# Mutating a minibinder against an AsnC family transcriptional regulator

The target was an AsnC family transcriptional regulator from Sandaracinus amylolyticus.

Target sequence: MSRSAAPLLDAIDRALLDALQDDCKQPLAKLGERVGLSAPSVLERVRKLEQSGLITGYHAVIDPRVAGFDVGAFIGIGIDHPRSIPGFEEAVLAIPEVLECHHVTGRHTLMIKVRTQNTESLHRLISLLRELPGVARTETMVVLETQLERQRLVLPAVSEEDTPTPRRRARHTRSEVPEA

Starting binder: SERDRRFARELRRQVALARRLVRERRAAERRGARGRYRPDDVRLSVRDDVATDAFDFRLDVRLAPAPRR

Folding the sequences together gives this model.
């Protein structure tokens, strides 16, 4: 079921988010011209979007190869005992080469995105990860070519017809509990 | 350790090979390669099993007919 996000966004907020996703360094007066507001009114709206947590930050985007990070990879992490997952997640916060860490469905417990300087540093990172508590296996998929990498979100439309209808209860079914 | 040295050496070799295959694909696309087939899809992964201390490299290469000019 698809549902519109936050009821706090109006058409002006959406236009500002669109414009900010294209260029976040443009002057407030220029943003105001695009949406029909004064610079102080734009500032007020942008501050609300920031304070609500919808805008989480503003960052320069750099080319990692120019910055000396020649190797990218995704690493699937297998953790057999779920109690170890929080410890692993905490440990990777301290590893700067780990750019993303996700709890995923499928054959891996976690999927991490990494960027390292070269294959030797990738090897050292893999060795570090395998030594973390709970890690039973890793699978590293080296990025050979990136076809598309994008941060921009197209915001869903807000519809007055998206008022929730009463949900239908699923029938209770027997549970199957495997014996350990 | 000997296992670590072997792993590092193989990782370097396999990444270099996989990158070379991708460059060959791009070069064939630009010039219209003579011959029947060229690398079309290249995937490299390595699995590491902590309990057995074993690792396994897998390089998958799919071939496609060379583009016509």
């Amino acid at each position: 079921m698809s549902r519109s996000a936050a009821p706090l966004l109006d058409a002006i907020d959406r236009a500002l988010l669109d414009a900010l996703q294209d260029d976040c360094k443009q002057p407030l007066a220029k943003l105001g011209e695009r949406v029909g507001l004064s610079a102080p009114s734009v500032l007020e709206r942008v501050r609300k979007l920031e304070q609500s947590g919808l805008i989480t930050g503003y960052h320069a985007v750099i080319d990692p190869r120019v910055a000396g990070f020649d190797v990218g990879a995704f690493i699937g992490i297998g953790i057999d005992h779920p109690r170890s997952i929080p410890g692993f997640e905490e440990a990777v916060l301290a590893i700067p080469e780990v750019l993303e860490c996700h709890h995923v469905t499928g054959r891996h417990t976690l999927m991490i995105k990494v960027r390292t300087q070269n294959t030797e540093s990738l090897h050292r990172l893999i060795s570090l990860l395998r030594e973390l508590p709970g890690v039973a296996r890793t699978e590293t998929m080296v990025v050979l070519e990136t076809q598309l990498e994008r941060q921009r979100l197209v915001l869903p439309a807000v519809s007055e017809e998206d008022t929730p209808t009463p949900r239908r209860r699923a029938r209770h079914t027997r549970s199957e509990v495997p014996e350990a | 350790s000997e296992r670590d040295r072997r792993f590092a050496r193989e990782l370097r070799r396999q990444v270099a090979l996989a990158r070379r295959l991708v460059r060959e694909r791009r070069a064939a696309e630009r010039r219209g390669a003579r011959g029947r087939y060229r690398p079309d899809d290249v995937r490299l992964s390595v699995r590491d099993d902590v309990a057995t201390d074993a690792f396994d490299f897998r390089l998958d290469v799919r071939l496609a007919p060379a583009p016509r000019r």

Every structure and every effect on binding described here was computed, not measured.

## Candidate 1: V46N and R47S

Both mutations fell in the binder's first strand. Val46 had rested against the target's Thr140 and shared a backbone hydrogen bond with it, while Arg47 had touched the target's Glu139.

Computed binding went down sharply from the starting design, which served as the first reference. The complex could not be modelled with confidence. Valine favors strands, so losing it may have weakened the pairing, although neither mutation was tested alone.

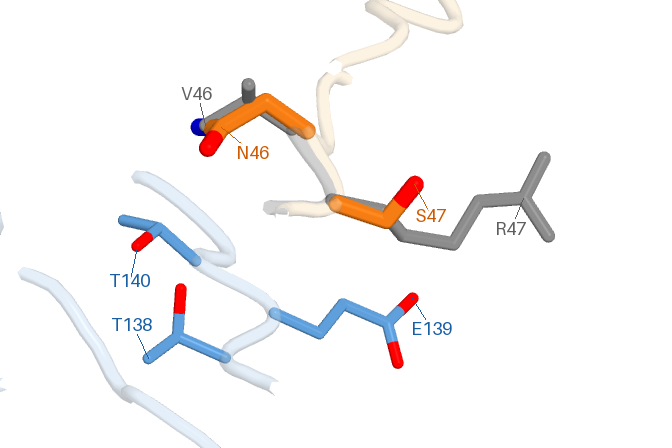
V46N and R47S near target Thr138, Glu139 and Thr140, with old side chains in gray, new ones in orange and target residues in blue. Dashes in these pictures mark polar contacts in a single prediction; a bond that most other predictions lack is treated as absent in the text.

## Candidate 2: A18V, R19K, V46A and D48G

In the binder's helix, Ala18 had touched target Leu144, and Arg19 had formed a salt bridge with target Asp70. Val46 and Asp48 had paired with the target's strand, with Asp48 also bridging to target Arg130.

Predicted affinity was far lower, and no reliable binding position emerged. Alanine and glycine are poor strand formers, and glycine cannot replace a salt bridge, so either strand mutation could have contributed.

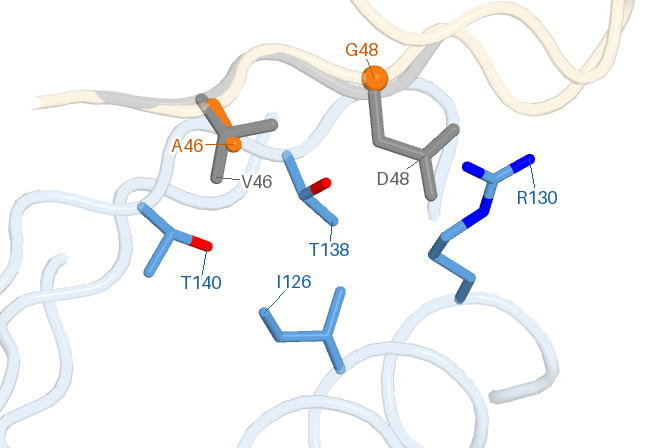
D48G and V46A beside target Ile126, Arg130, Thr138 and Thr140.

## Candidate 3: A8L, L11F, L44K and D48L

Binder Ala8 and Leu11 had leaned on the target helix around His123. Leu44 had lain against target Val142, and Asp48 had engaged target Arg130 and Thr138.

The set was predicted to impair binding severely, leaving the binder's placement uncertain. Crowding between the helices, a charge at a nonpolar contact and a lost salt bridge were all plausible causes.

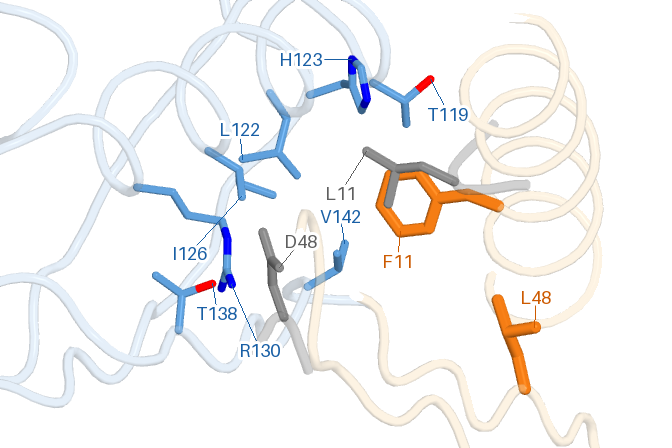
L11F and D48L with target residues including Leu122, His123, Arg130 and Thr138.

## Candidate 4: V22R, S45I, V46S and D49W

Binder Val22, Ser45 and Val46 had contacted target Leu144, Met141 and Thr140, respectively. Asp49 had only grazed the target near Arg137.

This candidate was expected to be a much weaker binder. Without a trustworthy complex, the cause stayed open, though trading nonpolar valine contacts for polar side chains may have mattered.

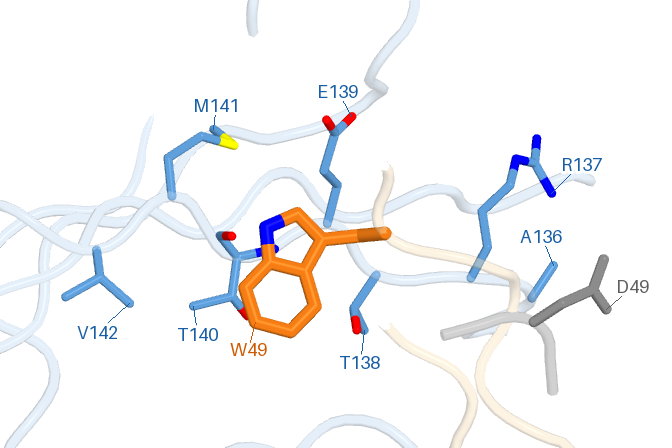
D49W overlaid on the reference's pose, alongside target residues Ala136 through Val142.

## Candidate 5: A8G and P39I

Ala8, in the binder's helix, had sat against target His123. Pro39, in the first strand, had made no lasting contact with the target.

Computed binding went up, and this design became the reference. Gly8 only brushed His123, while binder Asp4 gained hydrogen bonds to target His123 and Ser127. Binder Leu11 lost its contact with target Thr119, and Ile39 stayed out of the interface. Glycine may have let the helix settle differently, or removing proline may have steadied the strand.

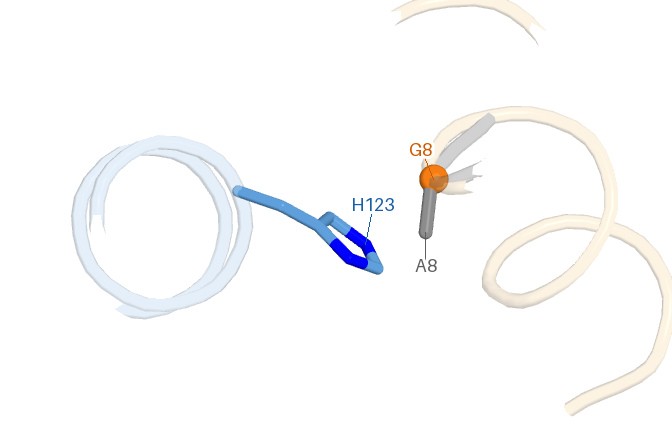
A8G beside target His123, with the old binder overlaid on the new pose.

## Candidate 6: D4I, G8L, V42W and D48S

Binder Asp4 had hydrogen-bonded to target His123 and Ser127, with Gly8 nearby. Val42 had touched target Leu144, and Asp48 had bridged to target Arg130.

The combination was expected to hurt badly, and it yielded no convincing complex. Removing both aspartates probably sacrificed polar contacts, and leucine may have been too bulky at position 8.

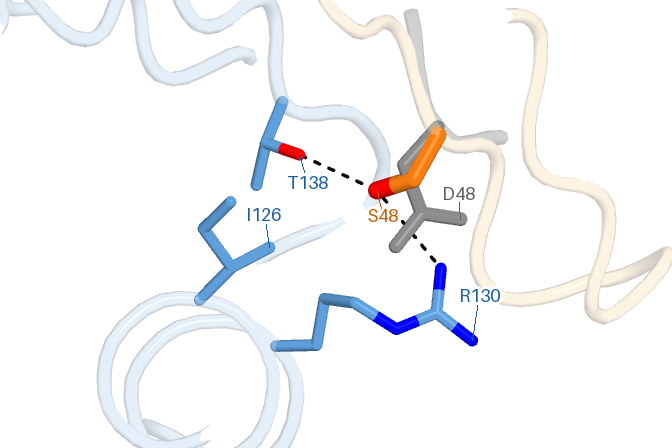
D48S near target Ile126, Arg130 and Thr138.

## Candidate 7: F7V and R19M

On the binder's helix, Phe7 had covered target His123 and Ile126. Arg19 had held target Asp70 through a salt bridge and a hydrogen bond to its backbone.

Predicted affinity was lower. Val7 kept His123 but no longer reached Ile126, and Met19 lay against target Leu144 instead of engaging Asp70. Binder Asp4 also lost its hydrogen bonds to His123. The new packing apparently did not make up for these losses.

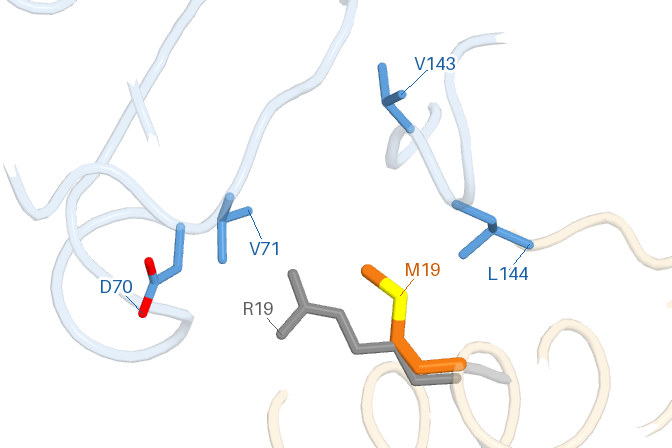
R19M with target Asp70, Val71, Val143 and Leu144.

## Candidate 8: L11F, Y37M, L44W and D49Y

Binder Leu11 had nestled against target Leu122 and His123, and Leu44 against target Val142. Asp49 had been at the interface's edge, and Tyr37 outside it.

Computed binding dropped steeply. Yet Phe11 added contacts with target Thr119 and Ile126, Trp44 kept Val142, and Tyr49 reached target Arg137. These contacts did not explain the drop, though the larger rings may have strained the fit.

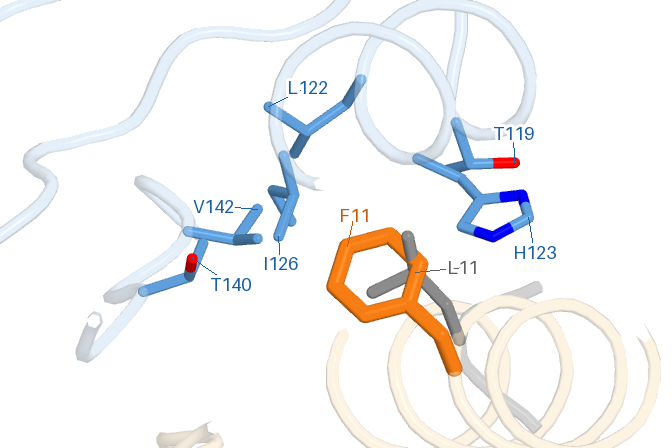
L11F among target residues including Thr119, Leu122, His123 and Ile126.

## Candidate 9: R3H and R47E

Each binder arginine had sat near another positive charge: Arg3 by target Arg130, and Arg47 by target Arg107. Arg47 had also formed a salt bridge with target Glu139.

Predicted affinity was essentially unchanged, so the reference stayed. His3 made no lasting contact, while Glu47 bridged to Arg107 but lay close to the negative Glu139. Position 47 seemed to exchange one mix of attraction and repulsion for another.

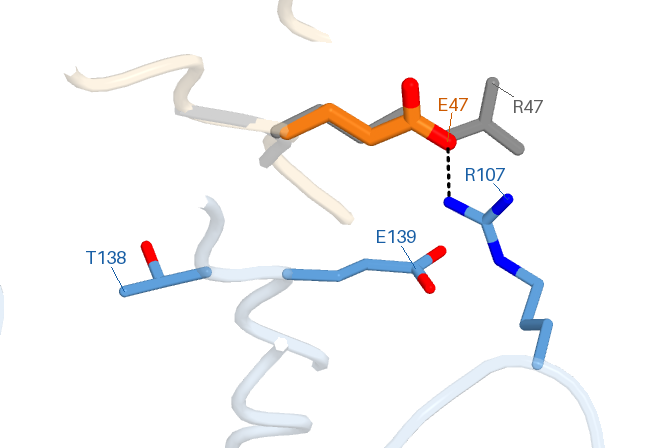
R47E with target Arg107, Thr138 and Glu139.

## Candidate 10: R25F and Y37A

Arg25, late in the binder's helix, had formed a salt bridge with target Glu145. Binder Tyr37 had no regular partner on the target.

The pair was predicted to impair binding. Neither new residue engaged the target. The lost salt bridge was the likeliest reason, although removing the tyrosine could have affected the binder's own fold.

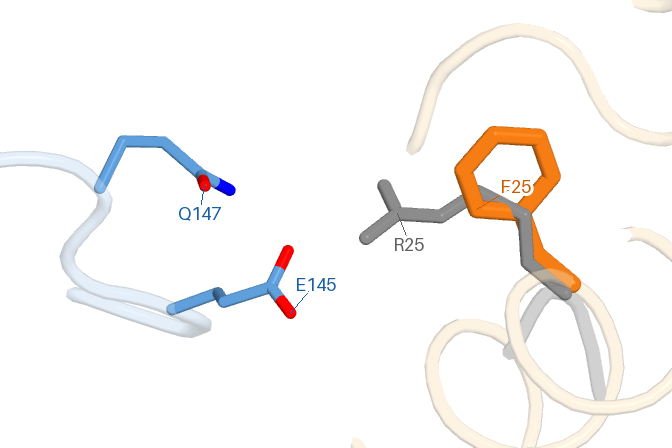
R25F near target Glu145 and Gln147.

## Candidate 11: L11E, S45E, R47A and R62E

Binder Leu11 had contacted target Leu122 and His123, Ser45 had skimmed the target's strand, and Arg47 had bridged to target Glu139. Arg62, in the second strand, had been outside the interface.

Computed binding fell far below the reference, with no dependable placement of the binder. Burying glutamate at the nonpolar position 11 would probably be costly, and the overall charge shifted substantially too.

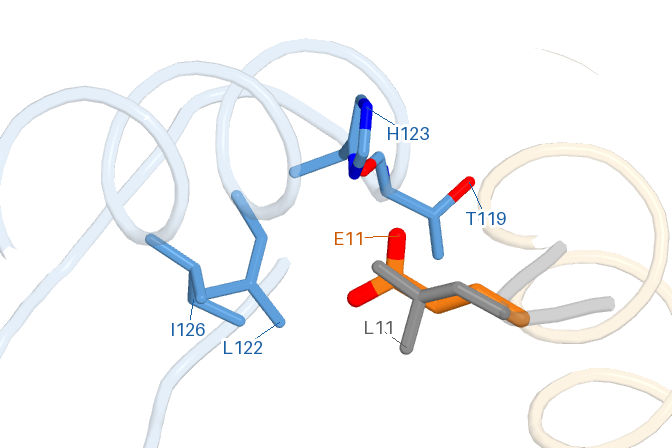
L11E facing target Thr119, Leu122, His123 and Ile126.

## Candidate 12: V50W and R62F

Val50, in a binder loop, had touched target Arg130, Val135 and Ala136, sharing a backbone hydrogen bond with Ala136. Arg62 had no consistent target contact.

Predicted affinity was much lower. Trp50 spread onto target Arg137 and Thr138 and hydrogen-bonded to the Val135 backbone. However, the Ala136 backbone bond disappeared, as did binder Asp53's salt bridge to Arg130, which now paired with binder Asp4. The bulky ring may have displaced a well-seated loop.

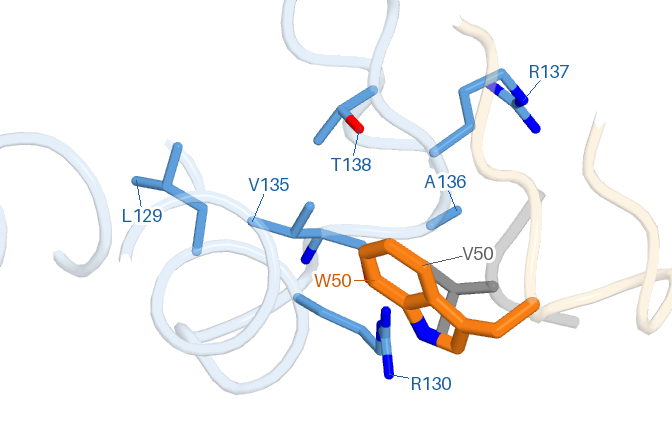
V50W with target residues including Arg130, Val135, Ala136 and Arg137.

## Candidate 13: D4Q, S45Q, V46T and R62W

Binder Asp4 had hydrogen-bonded to target His123 and Ser127. Ser45 had lightly touched the target's strand, Val46 had paired with target Thr140, and Arg62 had stayed clear.

Together these mutations were expected to hurt greatly. Gln4 retained only the backbone hydrogen bond to His123, and binder Leu44 lost its packing against target Val142. Those losses may have outweighed a new hydrogen bond from Gln45 to target Glu139, even though Thr46 preserved the strand pairing.

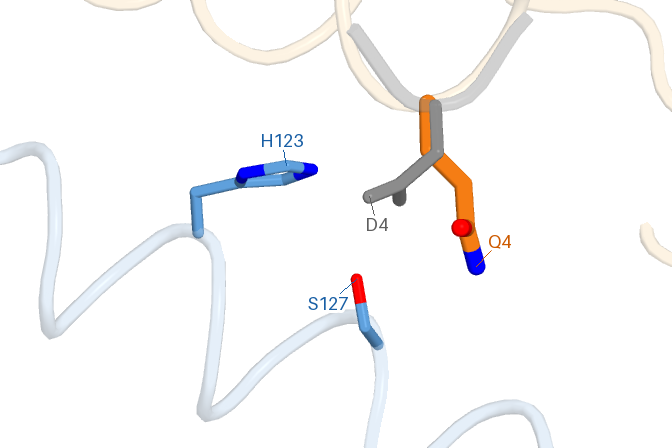
D4Q beside target His123 and Ser127.

## Candidate 14: A18D and L44R

Ala18 in the binder's helix and Leu44 in its first strand had rested on target Leu144 and Val142, respectively.

The result was expected to be a far weaker binder, and its position on the target was unresolved. Both mutations put charges where nonpolar surfaces had met, which likely made those surfaces harder to bury.

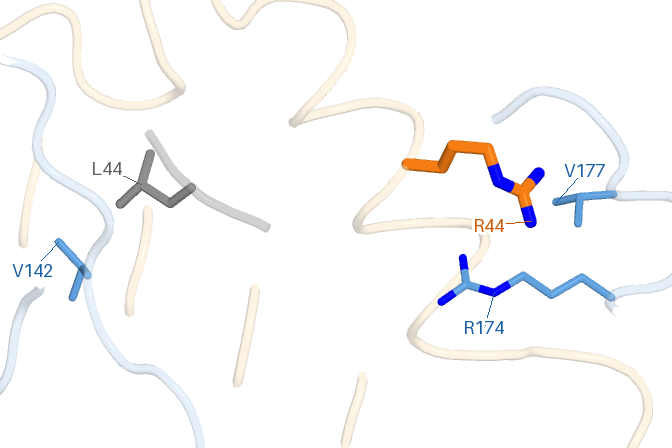
L44R overlaid on the reference's pose, with target Val142, Arg174 and Val177.

## Candidate 15: V15F, R25K, R47E and D60V

Val15, midway along the binder's helix, had touched target Thr119 and Val142. Arg25 and Arg47 had bridged to target Glu145 and Glu139, respectively, while Asp60 had no lasting target contact.

This set was predicted to improve binding, and it became the reference. Phe15 kept the valine's contacts and also reached target Val71. Lys25 preserved its salt bridge, Glu47 bridged to target Arg107, and Val60 stayed outside the interface. Binder Leu11 and Ser45 picked up packing against target Thr119 and Met141.

Fuller packing by Phe15 was a plausible explanation, since R47E had made little difference alongside R3H, but no mutation was isolated.

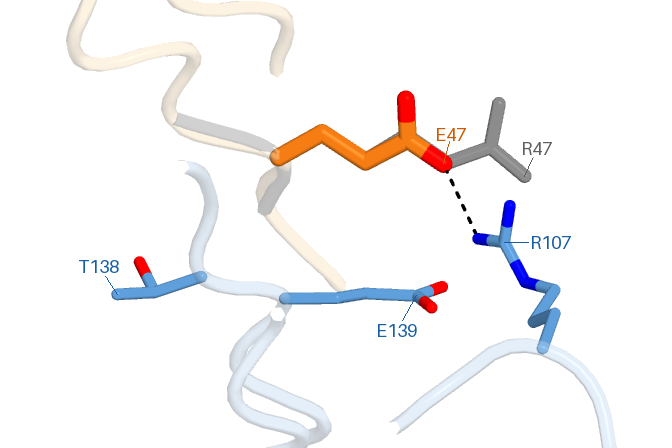
R47E alongside target Arg107, Thr138 and Glu139.

## Candidate 16: F7L, F15V, A33P and A64V

Binder Phe7 had lain across target His123 and Ile126, and Phe15 across target Val71, Thr119 and Val142. Neither alanine had engaged the target.

Computed binding went down markedly. Leu7 only brushed Ile126, Val15 fell short of Val71, and binder Lys25 lost its salt bridge. This fit the idea that both rings supplied useful reach, although the other mutations could have contributed.

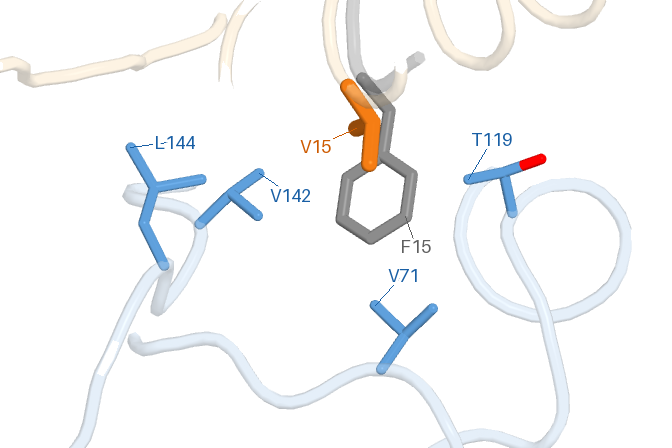
F15V with target Val71, Thr119, Val142 and Leu144.

## Candidate 17: R19N, V22N, S45W and V50T

Binder Arg19 had held target Asp70, and Val22 had touched target Leu144 and Glu145. Ser45 had met target Met141, while Val50 had sat against target Arg130, Val135 and Ala136.

Predicted affinity was far lower. Asn19 lost Asp70, binder Lys25 lost Glu145, and binder Asp4 lost hydrogen bonds to the target helix. Asn22 kept Leu144, Trp45 added target Glu139, and Thr50 gained hydrogen bonds to the target's backbone, apparently without compensating.

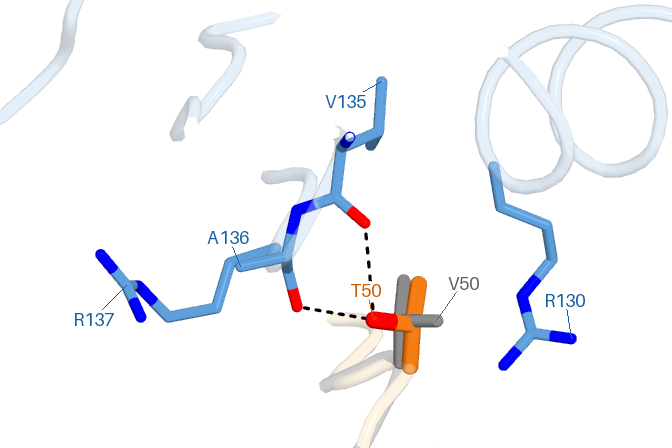
V50T near target Arg130, Val135, Ala136 and Arg137.

## Candidate 18: G8V, L11Y, F15H and A51V

Binder Gly8 and Leu11 had faced the target helix around His123, and Phe15 had spanned target Val71, Thr119 and Val142. Ala51 had grazed target Ala136.

The mutations were predicted to impair binding heavily. Val8 met target Thr119 and Glu120, Tyr11 traded His123 for Val142, and His15 made only glancing contact, as did Val51. With binder Asp4 and Arg19 also losing hydrogen bonds, the helix may have been pushed out of position.

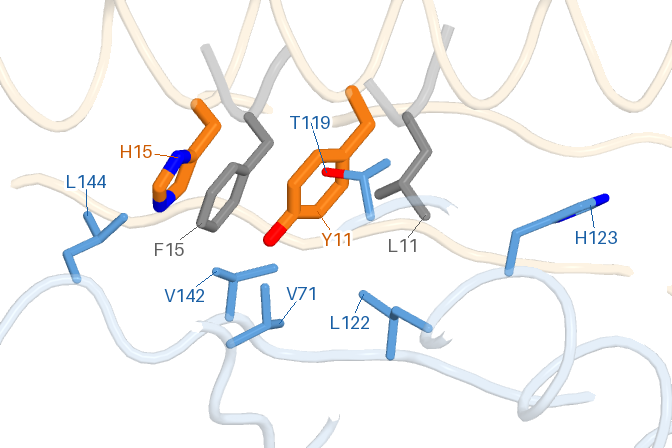
L11Y and F15H among target residues including Val71, Thr119, His123 and Val142.

## The final design

Candidate 15 was the best overall, with predicted affinity far higher than the starting binder's. It carried A8G and P39I from candidate 5, plus V15F, R25K, R47E and D60V.

Final binder: SERDRRFGRELRRQFALARRLVREKRAAERRGARGRYRIDDVRLSVEDDVATDAFDFRLVVRLAPAPRR

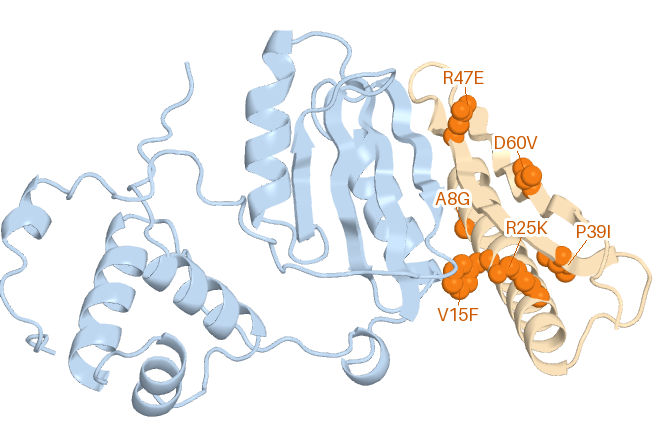
The final complex, with the target in pale blue, the binder in pale orange and side chains that differ from the start as orange spheres.

## What this target wants from a binder

The predictions favored a helix with a nonpolar face. Binder Phe7 and Leu11 covered the target helix around His123, Phe15 reached target Val71 and Val142, and Ala18 and Val22 met target Leu144. Polar anchors completed the helix: aspartate at position 4 for target His123 and Ser127, arginine at 19 for target Asp70, and positive side chains at 25 and 26 for target Glu145.

They also favored a strand paired with the target's own, with binder Leu44, Val46, Asp48 and the loop residue Val50 bonding to the backbones of target Val142, Thr140, Thr138 and Ala136. Binder Asp48 and Asp53 supplied negative partners for target Arg130, while position 47 accepted either charge.

Computed binding went down in designs with charges at binder positions 11, 18 or 44, smaller side chains at 7, added bulk at 8 or 11, tryptophan at 50, or replacements for Arg19, Val46 or Asp48. These mutations always came with others, so each warning is tentative. Extra contacts alone were not enough: the predictions favored added packing that left the strand pairing and polar anchors in place.